The target is a MafI family immunity protein from Bifidobacterium.

Target sequence: MTLEELTTLAKRCLEVVKNVDEDIEDYVSDDLTAGEPEYAIASMLDVAYSHPELYARFPDEVYELAKDSDYPVIHRYLDLLEKNRAR

Starting nanobody, numbered sequentially along its chain: EVQLVESGGGLVQPGGSLRLSCAASGFTFSLNTMGWFRQAPGQEREFVALISLRSGKTDYSDSAKGRFTISRDNAKNTVYLQMNSLKPEDTGVYFCAASETSYLNPHPEMMAYWGQGTQVTVSS

All structures and binding effects here are computed rather than measured, and may be mistaken.

Problem: The first step makes E100I and M110W in the binder's CDR3 loop. E100 rests against target R76, and M110 against target D46, Y49 and Y77. These edits would impair predicted recognition of the target. True?

Solution: True, predicted recognition is impaired, and the starting design stays. No reliable pose emerges to explain why. Tryptophan may be too bulky, or isoleucine a poor neighbour for the positive R76.

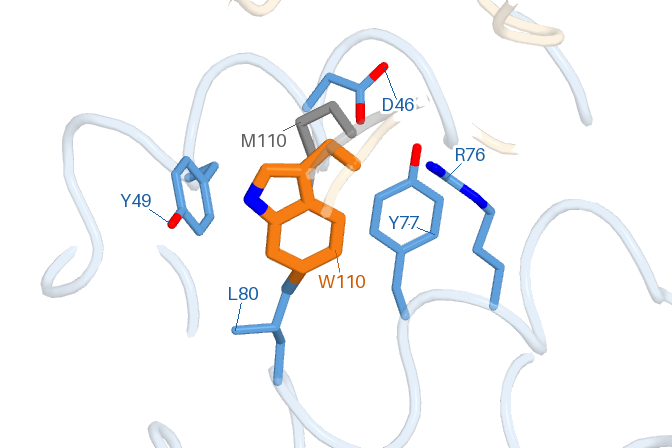
Binder edit M110W near target D46, Y49 and Y77, with the old side chain gray, the new one orange and target residues blue. These views use one predicted model apiece and draw its polar contacts as dashes; only those that persist from model to model count as bonds in the text.

Problem: In CDR3, H107 touches target Y49 and hydrogen-bonds to target S50, while M110 meets target D46, Y49 and Y77. Is predicted binding preserved with H107D and M110E?

Solution: No, it is predicted to fall sharply, and both edits are dropped. The binder's placement is uncertain, but two new negative charges near the acidic D46 could cause repulsion.

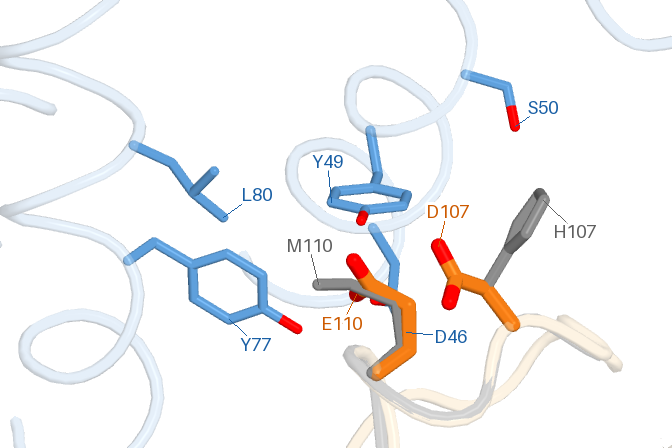
Binder edits M110E and H107D, laid onto the earlier design's pose, near target D46, Y49, S50 and Y77.

Problem: Y103 in CDR3 hydrogen-bonds to target D21 and nestles among D21, Y27, S43 and V47. Is predicted binding lower or higher after Y103M, paired with M110E beside target D46, Y49 and Y77?

Solution: Much lower in the prediction, so neither edit is kept. No dependable pose results. Losing the aromatic ring may matter, but M110E could also account for the decline.

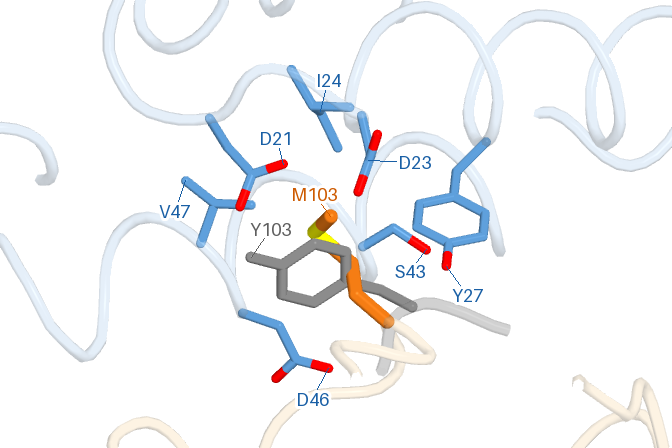
Binder edit Y103M among target D21, Y27, S43 and V47.

Problem: S102 in CDR3 only grazes target Y27, D31 and S43, while M110 lies against target D46, Y49 and Y77. Assess whether S102M with M110G damages predicted binding.

Solution: It does; modelled binding suffers badly, and the starting design stands. The complex is too uncertain to read. Glycine removes the side chain that covered the target's tyrosines, and methionine may crowd position 102, so either could contribute.

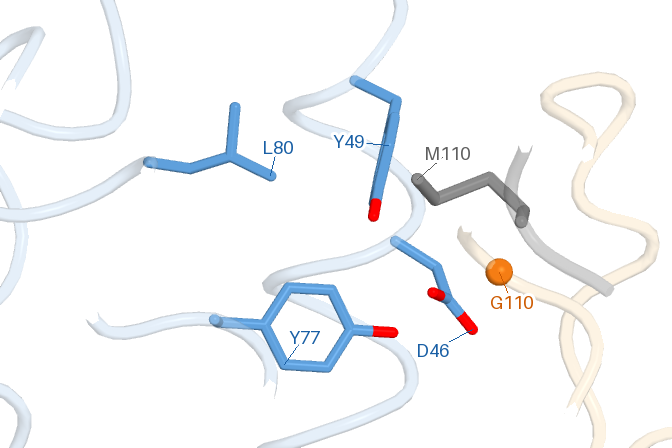
Binder edit M110G beside target D46, Y49, Y77 and L80.

Problem: R54 in CDR2 forms a salt bridge with target D31, and binder Y103 contacts target D21, Y27, S43 and V47. R54I with Y103N would impair predicted recognition. True?

Solution: True, recognition is expected to weaken, and the pair is discarded. There is no trustworthy pose, though giving up both a charge pair and a broad ring is a plausible cause.

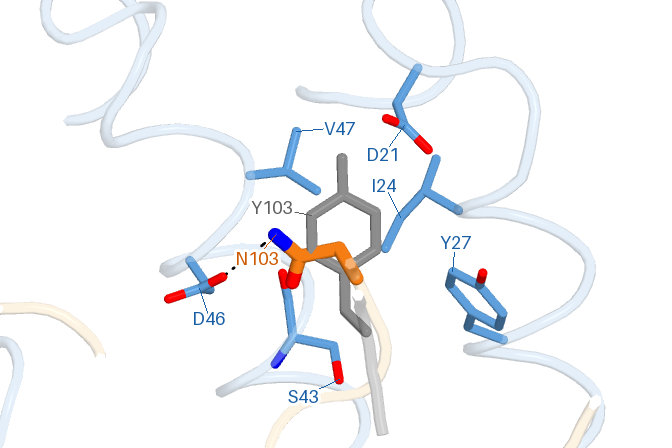
Binder edit Y103N near target D21, Y27, S43 and V47.

Problem: S52 in CDR2 makes no consistent contact with the target. Is predicted binding preserved in the S52N variant?

Solution: Preserved and improved, by the prediction, making this the best design so far. N52 reaches target Y27, probably because asparagine is a little longer than serine. Binder S30 gains a hydrogen bond and R54 a salt bridge, both to target E36, and binder E100 meets target V73. Binder Y103 loses its hydrogen bond to target D21, so the benefit may reflect a wider resettling.

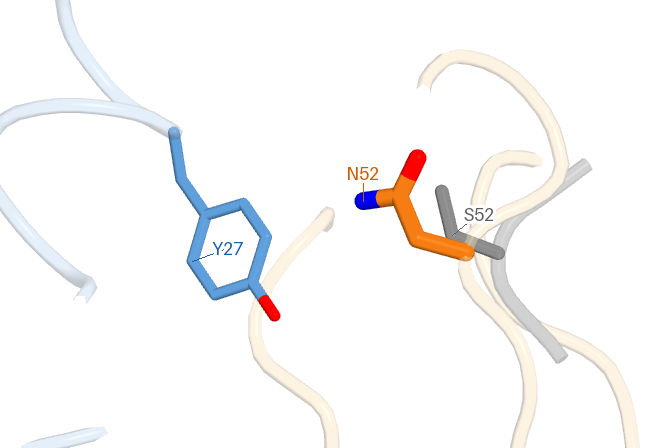
Binder edit S52N beside target Y27.

Problem: S55 in CDR2 just brushes target Y27 and D30. Is predicted binding lower or higher after S55R?

Solution: Higher, as computed, and S55R joins S52N. The arginine lies along target D26 and Y27 and forms salt bridges with D26 and D30. A long, positive side chain appears well suited to this acidic helix. Elsewhere, binder K57 gains a salt bridge to target E22, while binder S102 and N105 lose hydrogen bonds.

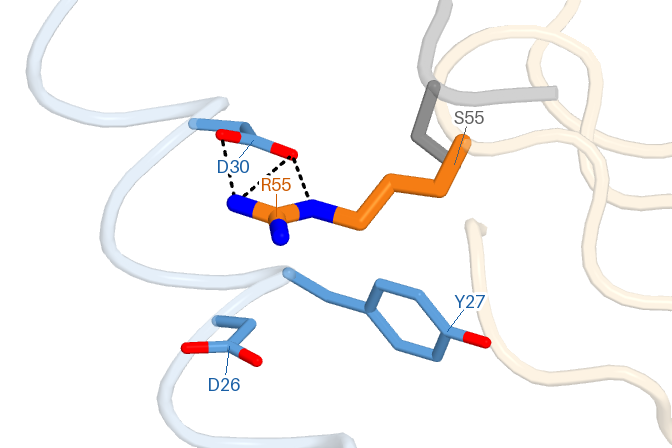
Binder edit S55R with target D26, Y27 and D30.

Problem: Binder N52 now leans on target Y27. Assess whether N52F damages predicted binding.

Solution: It does; predicted binding suffers, so N52 stays. Phenylalanine still touches Y27, and binder L31 and R54 gain contacts, but the salt bridges from binder R55 to target D26 and binder K57 to target E22 disappear. The larger ring may push CDR2 away from those partners.

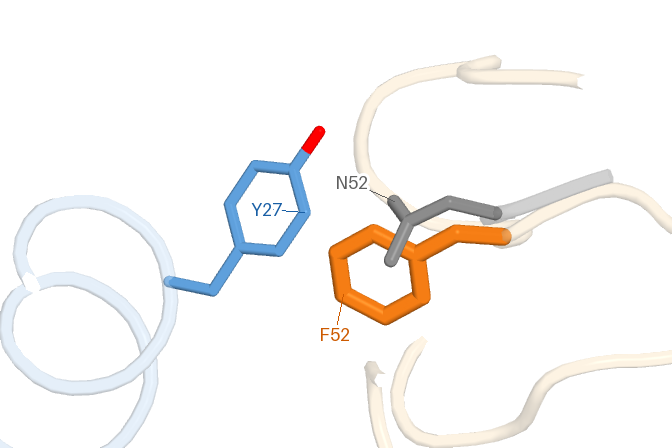
Binder edit N52F beside target Y27.

Problem: Binder S102 now touches target Y27 and uses its backbone to hydrogen-bond to target S43. S102L would impair predicted recognition. True?

Solution: True, modelled recognition is severely impaired, and serine stays. Leucine keeps the Y27 contact but loses the bond to S43, and binder N52 comes away from Y27. The space probably suits only a small side chain.

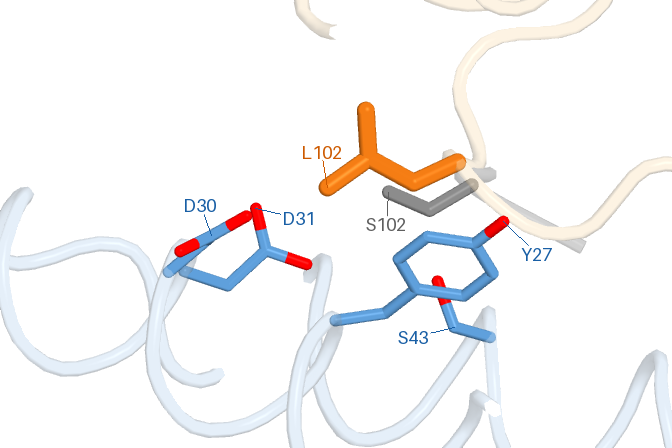
Binder edit S102L among target Y27, D30, D31 and S43.

Problem: In the best design so far, Y103 sits against target D21, D46 and V47. Is predicted binding preserved in the Y103F variant?

Solution: Yes, it is essentially preserved in the prediction, and the edit is not adopted. Phenylalanine touches the same residues, suggesting that the ring does the work and the hydroxyl adds little.

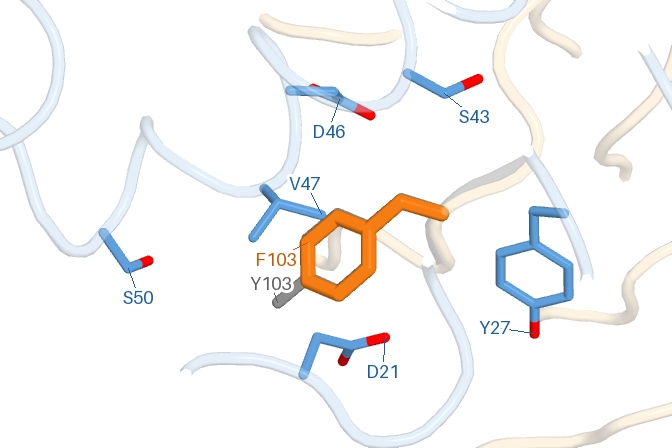
Binder edit Y103F near target D21, D46 and V47.

Problem: N105 in CDR3 touches target D46 and hydrogen-bonds to it. Is predicted binding lower or higher after N105L?

Solution: Neither; computed binding is essentially the same, and N105 remains. Leucine gives up the hydrogen bond but contacts target Y49 as well as D46, and binder Y103 regains its bond to target D21. The gains and losses may cancel.

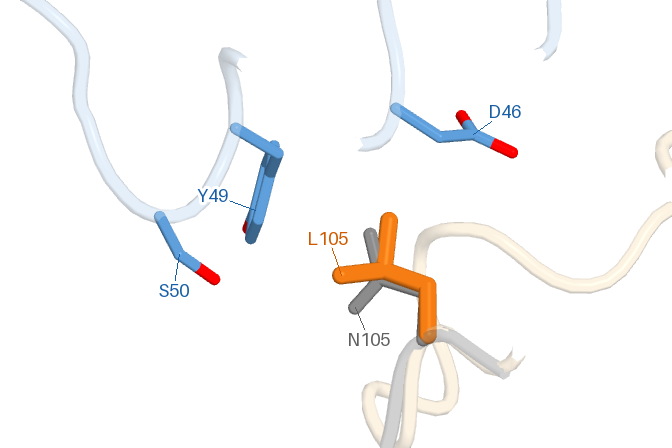
Binder edit N105L beside target D46, Y49 and S50.

Problem: T101 in CDR3 fits against target A42, S43 and D46, with a hydrogen bond to D46. Binder Y103 meets target D21, D46 and V47. Assess whether T101N with Y103K damages predicted binding.

Solution: It does; binding is predicted to suffer greatly, and neither edit is carried forward. Without a credible pose, the cause is unclear. Lysine might seem a match for the nearby aspartates, but any attraction apparently fails to offset replacing both threonine and the ring.

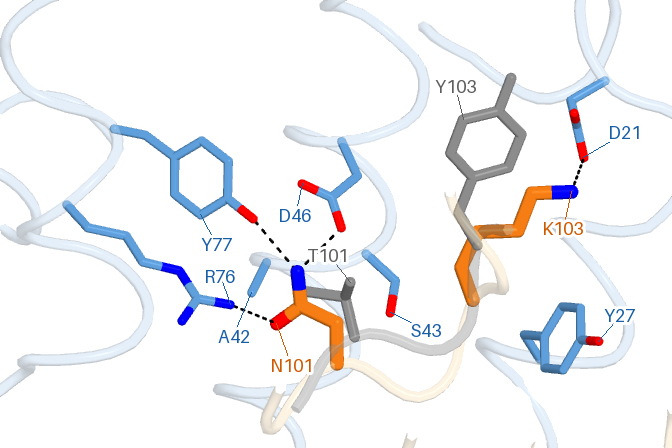
Binder edits Y103K and T101N near target D21, A42, S43 and D46.

Problem: S30 in CDR1 lies against target Y39. S30Y would impair predicted recognition. True?

Solution: Not true; predicted recognition stays steady, and the best design so far keeps serine. Tyrosine touches target E36 and Y39, while binder K57 loses its packing against target D23. There seems to be room for a ring here, but little to gain from one.

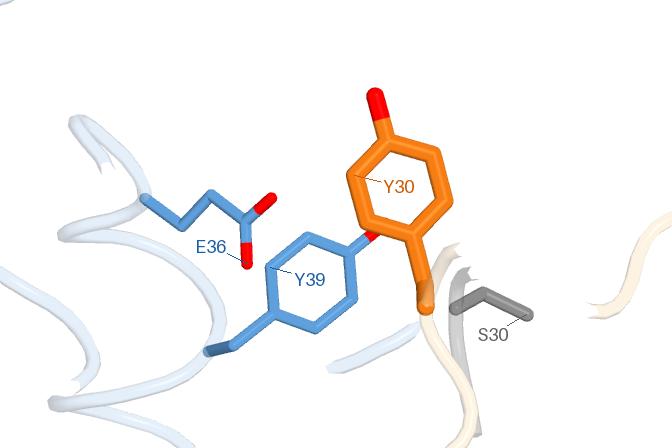
Binder edit S30Y with target E36 and Y39.

Problem: K57 in CDR2 forms salt bridges with target E22 and D23, and A112 in CDR3 scarcely reaches target R76. Is predicted binding preserved with K57S and A112P?

Solution: Preserved and improved in the model, and both edits enter the best design so far. S57 hydrogen-bonds to target Y27, and P112 rests on R76. Binder S102, N105 and H107 gain hydrogen bonds to target D31, the D46 backbone and S50, respectively, although binder R55 loses its salt bridge to target D26. Proline may steady CDR3, and exposed salt bridges are often worth little, but this step cannot separate the two edits.

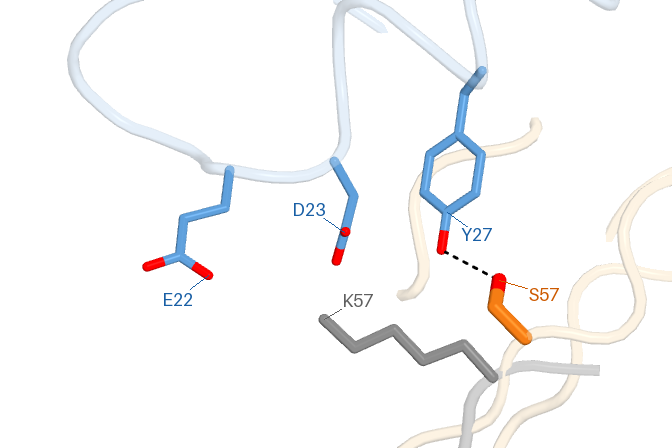
Binder edit K57S near target E22, D23 and Y27.

Problem: L104 in CDR3 makes only glancing contact with target Y27. Is predicted binding lower or higher after L104S?

Solution: Far lower, as modelled, so leucine stays. Serine hardly reaches target D46, and its own contacts do not explain the drop. Its neighbours rearrange, however: binder T101 and N105 lose side-chain hydrogen bonds to D46, and binder Y103 shifts from target D21 toward Y27. Leucine may support the loop's shape.

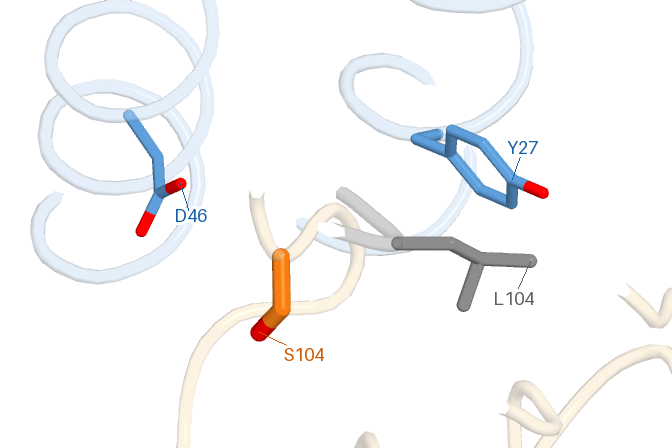
Binder edit L104S with target Y27 and D46.

Problem: Binder E100 now touches target Y39 and V73 and forms a salt bridge with target R76. Binder Y103 contacts target D21, D46 and V47. Assess whether E100Y with Y103V damages predicted binding.

Solution: It does; computed binding suffers heavily, and both edits are dropped. Y100 meets target Y39, A42 and V73 but cannot form the salt bridge. V103 reaches target S43, D46 and V47 but not D21, and binder N105 loses its hold on D46. The missing charge, the shorter side chain at 103, or both could be responsible.

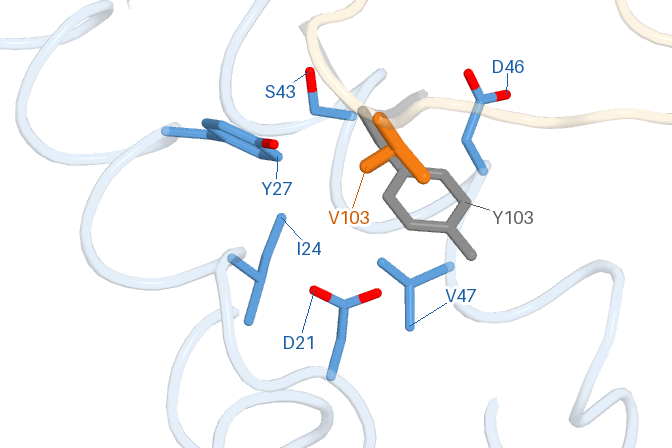
Binder edit Y103V among target D21, S43, D46 and V47.

Problem: With S57 and P112 in place, binder Y103 still lies against target D21, D46 and V47. In this setting, Y103F would impair predicted recognition. True?

Solution: Not true; recognition is expected to stay steady, and tyrosine is retained. Phenylalanine again makes the same contacts, supporting the view that the hydroxyl is dispensable.

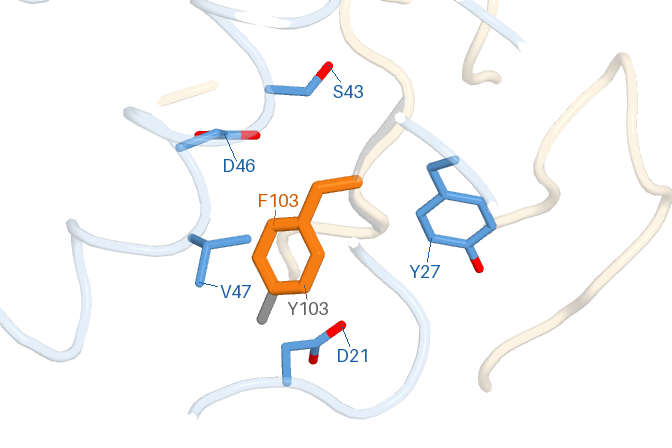
Binder edit Y103F beside target D21, D46 and V47.

The best design overall carries S52N, S55R, K57S and A112P. It is predicted to bind far better than the start, and its interface is modelled with confidence.

Final sequence: EVQLVESGGGLVQPGGSLRLSCAASGFTFSLNTMGWFRQAPGQEREFVALINLRRGSTDYSDSAKGRFTISRDNAKNTVYLQMNSLKPEDTGVYFCAASETSYLNPHPEMMPYWGQGTQVTVSS

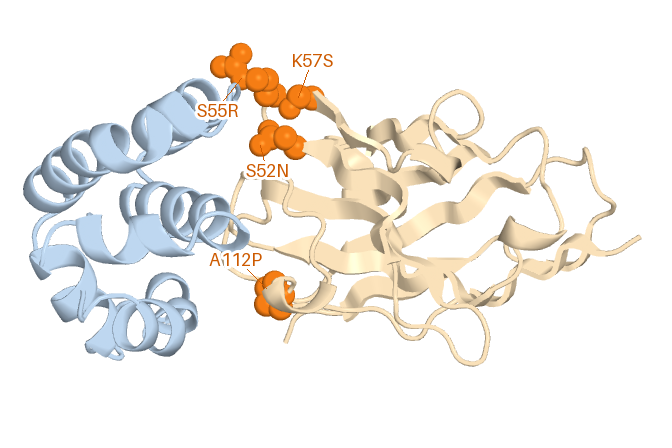
The whole final complex, with the target pale blue, the binder pale orange and the side chains that differ from the start as orange spheres.

What does this target want from a binder? In CDR2, the predictions favor positive charge facing an acidic surface, with R54 pairing with target D31 and E36, and R55 with target D30. Around target Y27 they favor modest polar side chains: asparagine at binder position 52 and serine at 57, the latter tested only together with P112.

In CDR3, they favor a small residue at 102, leucine at 104, and an aromatic ring at 103, where tyrosine and phenylalanine serve about equally. Binder T101 hydrogen-bonds to target D46, binder E100 and P112 engage target R76, and binder H107 and M110 cover the patch around target Y49, though these positions change only in paired edits. Binder positions 30 and 105 tolerate the replacements tried.

The predictions argue against bulk at 52 or 102 and against trimming L104 to serine, however little it touches the target. They also disfavor every combination that replaces M110 or removes the ring at 103, including those that bring new acidic side chains near target D46.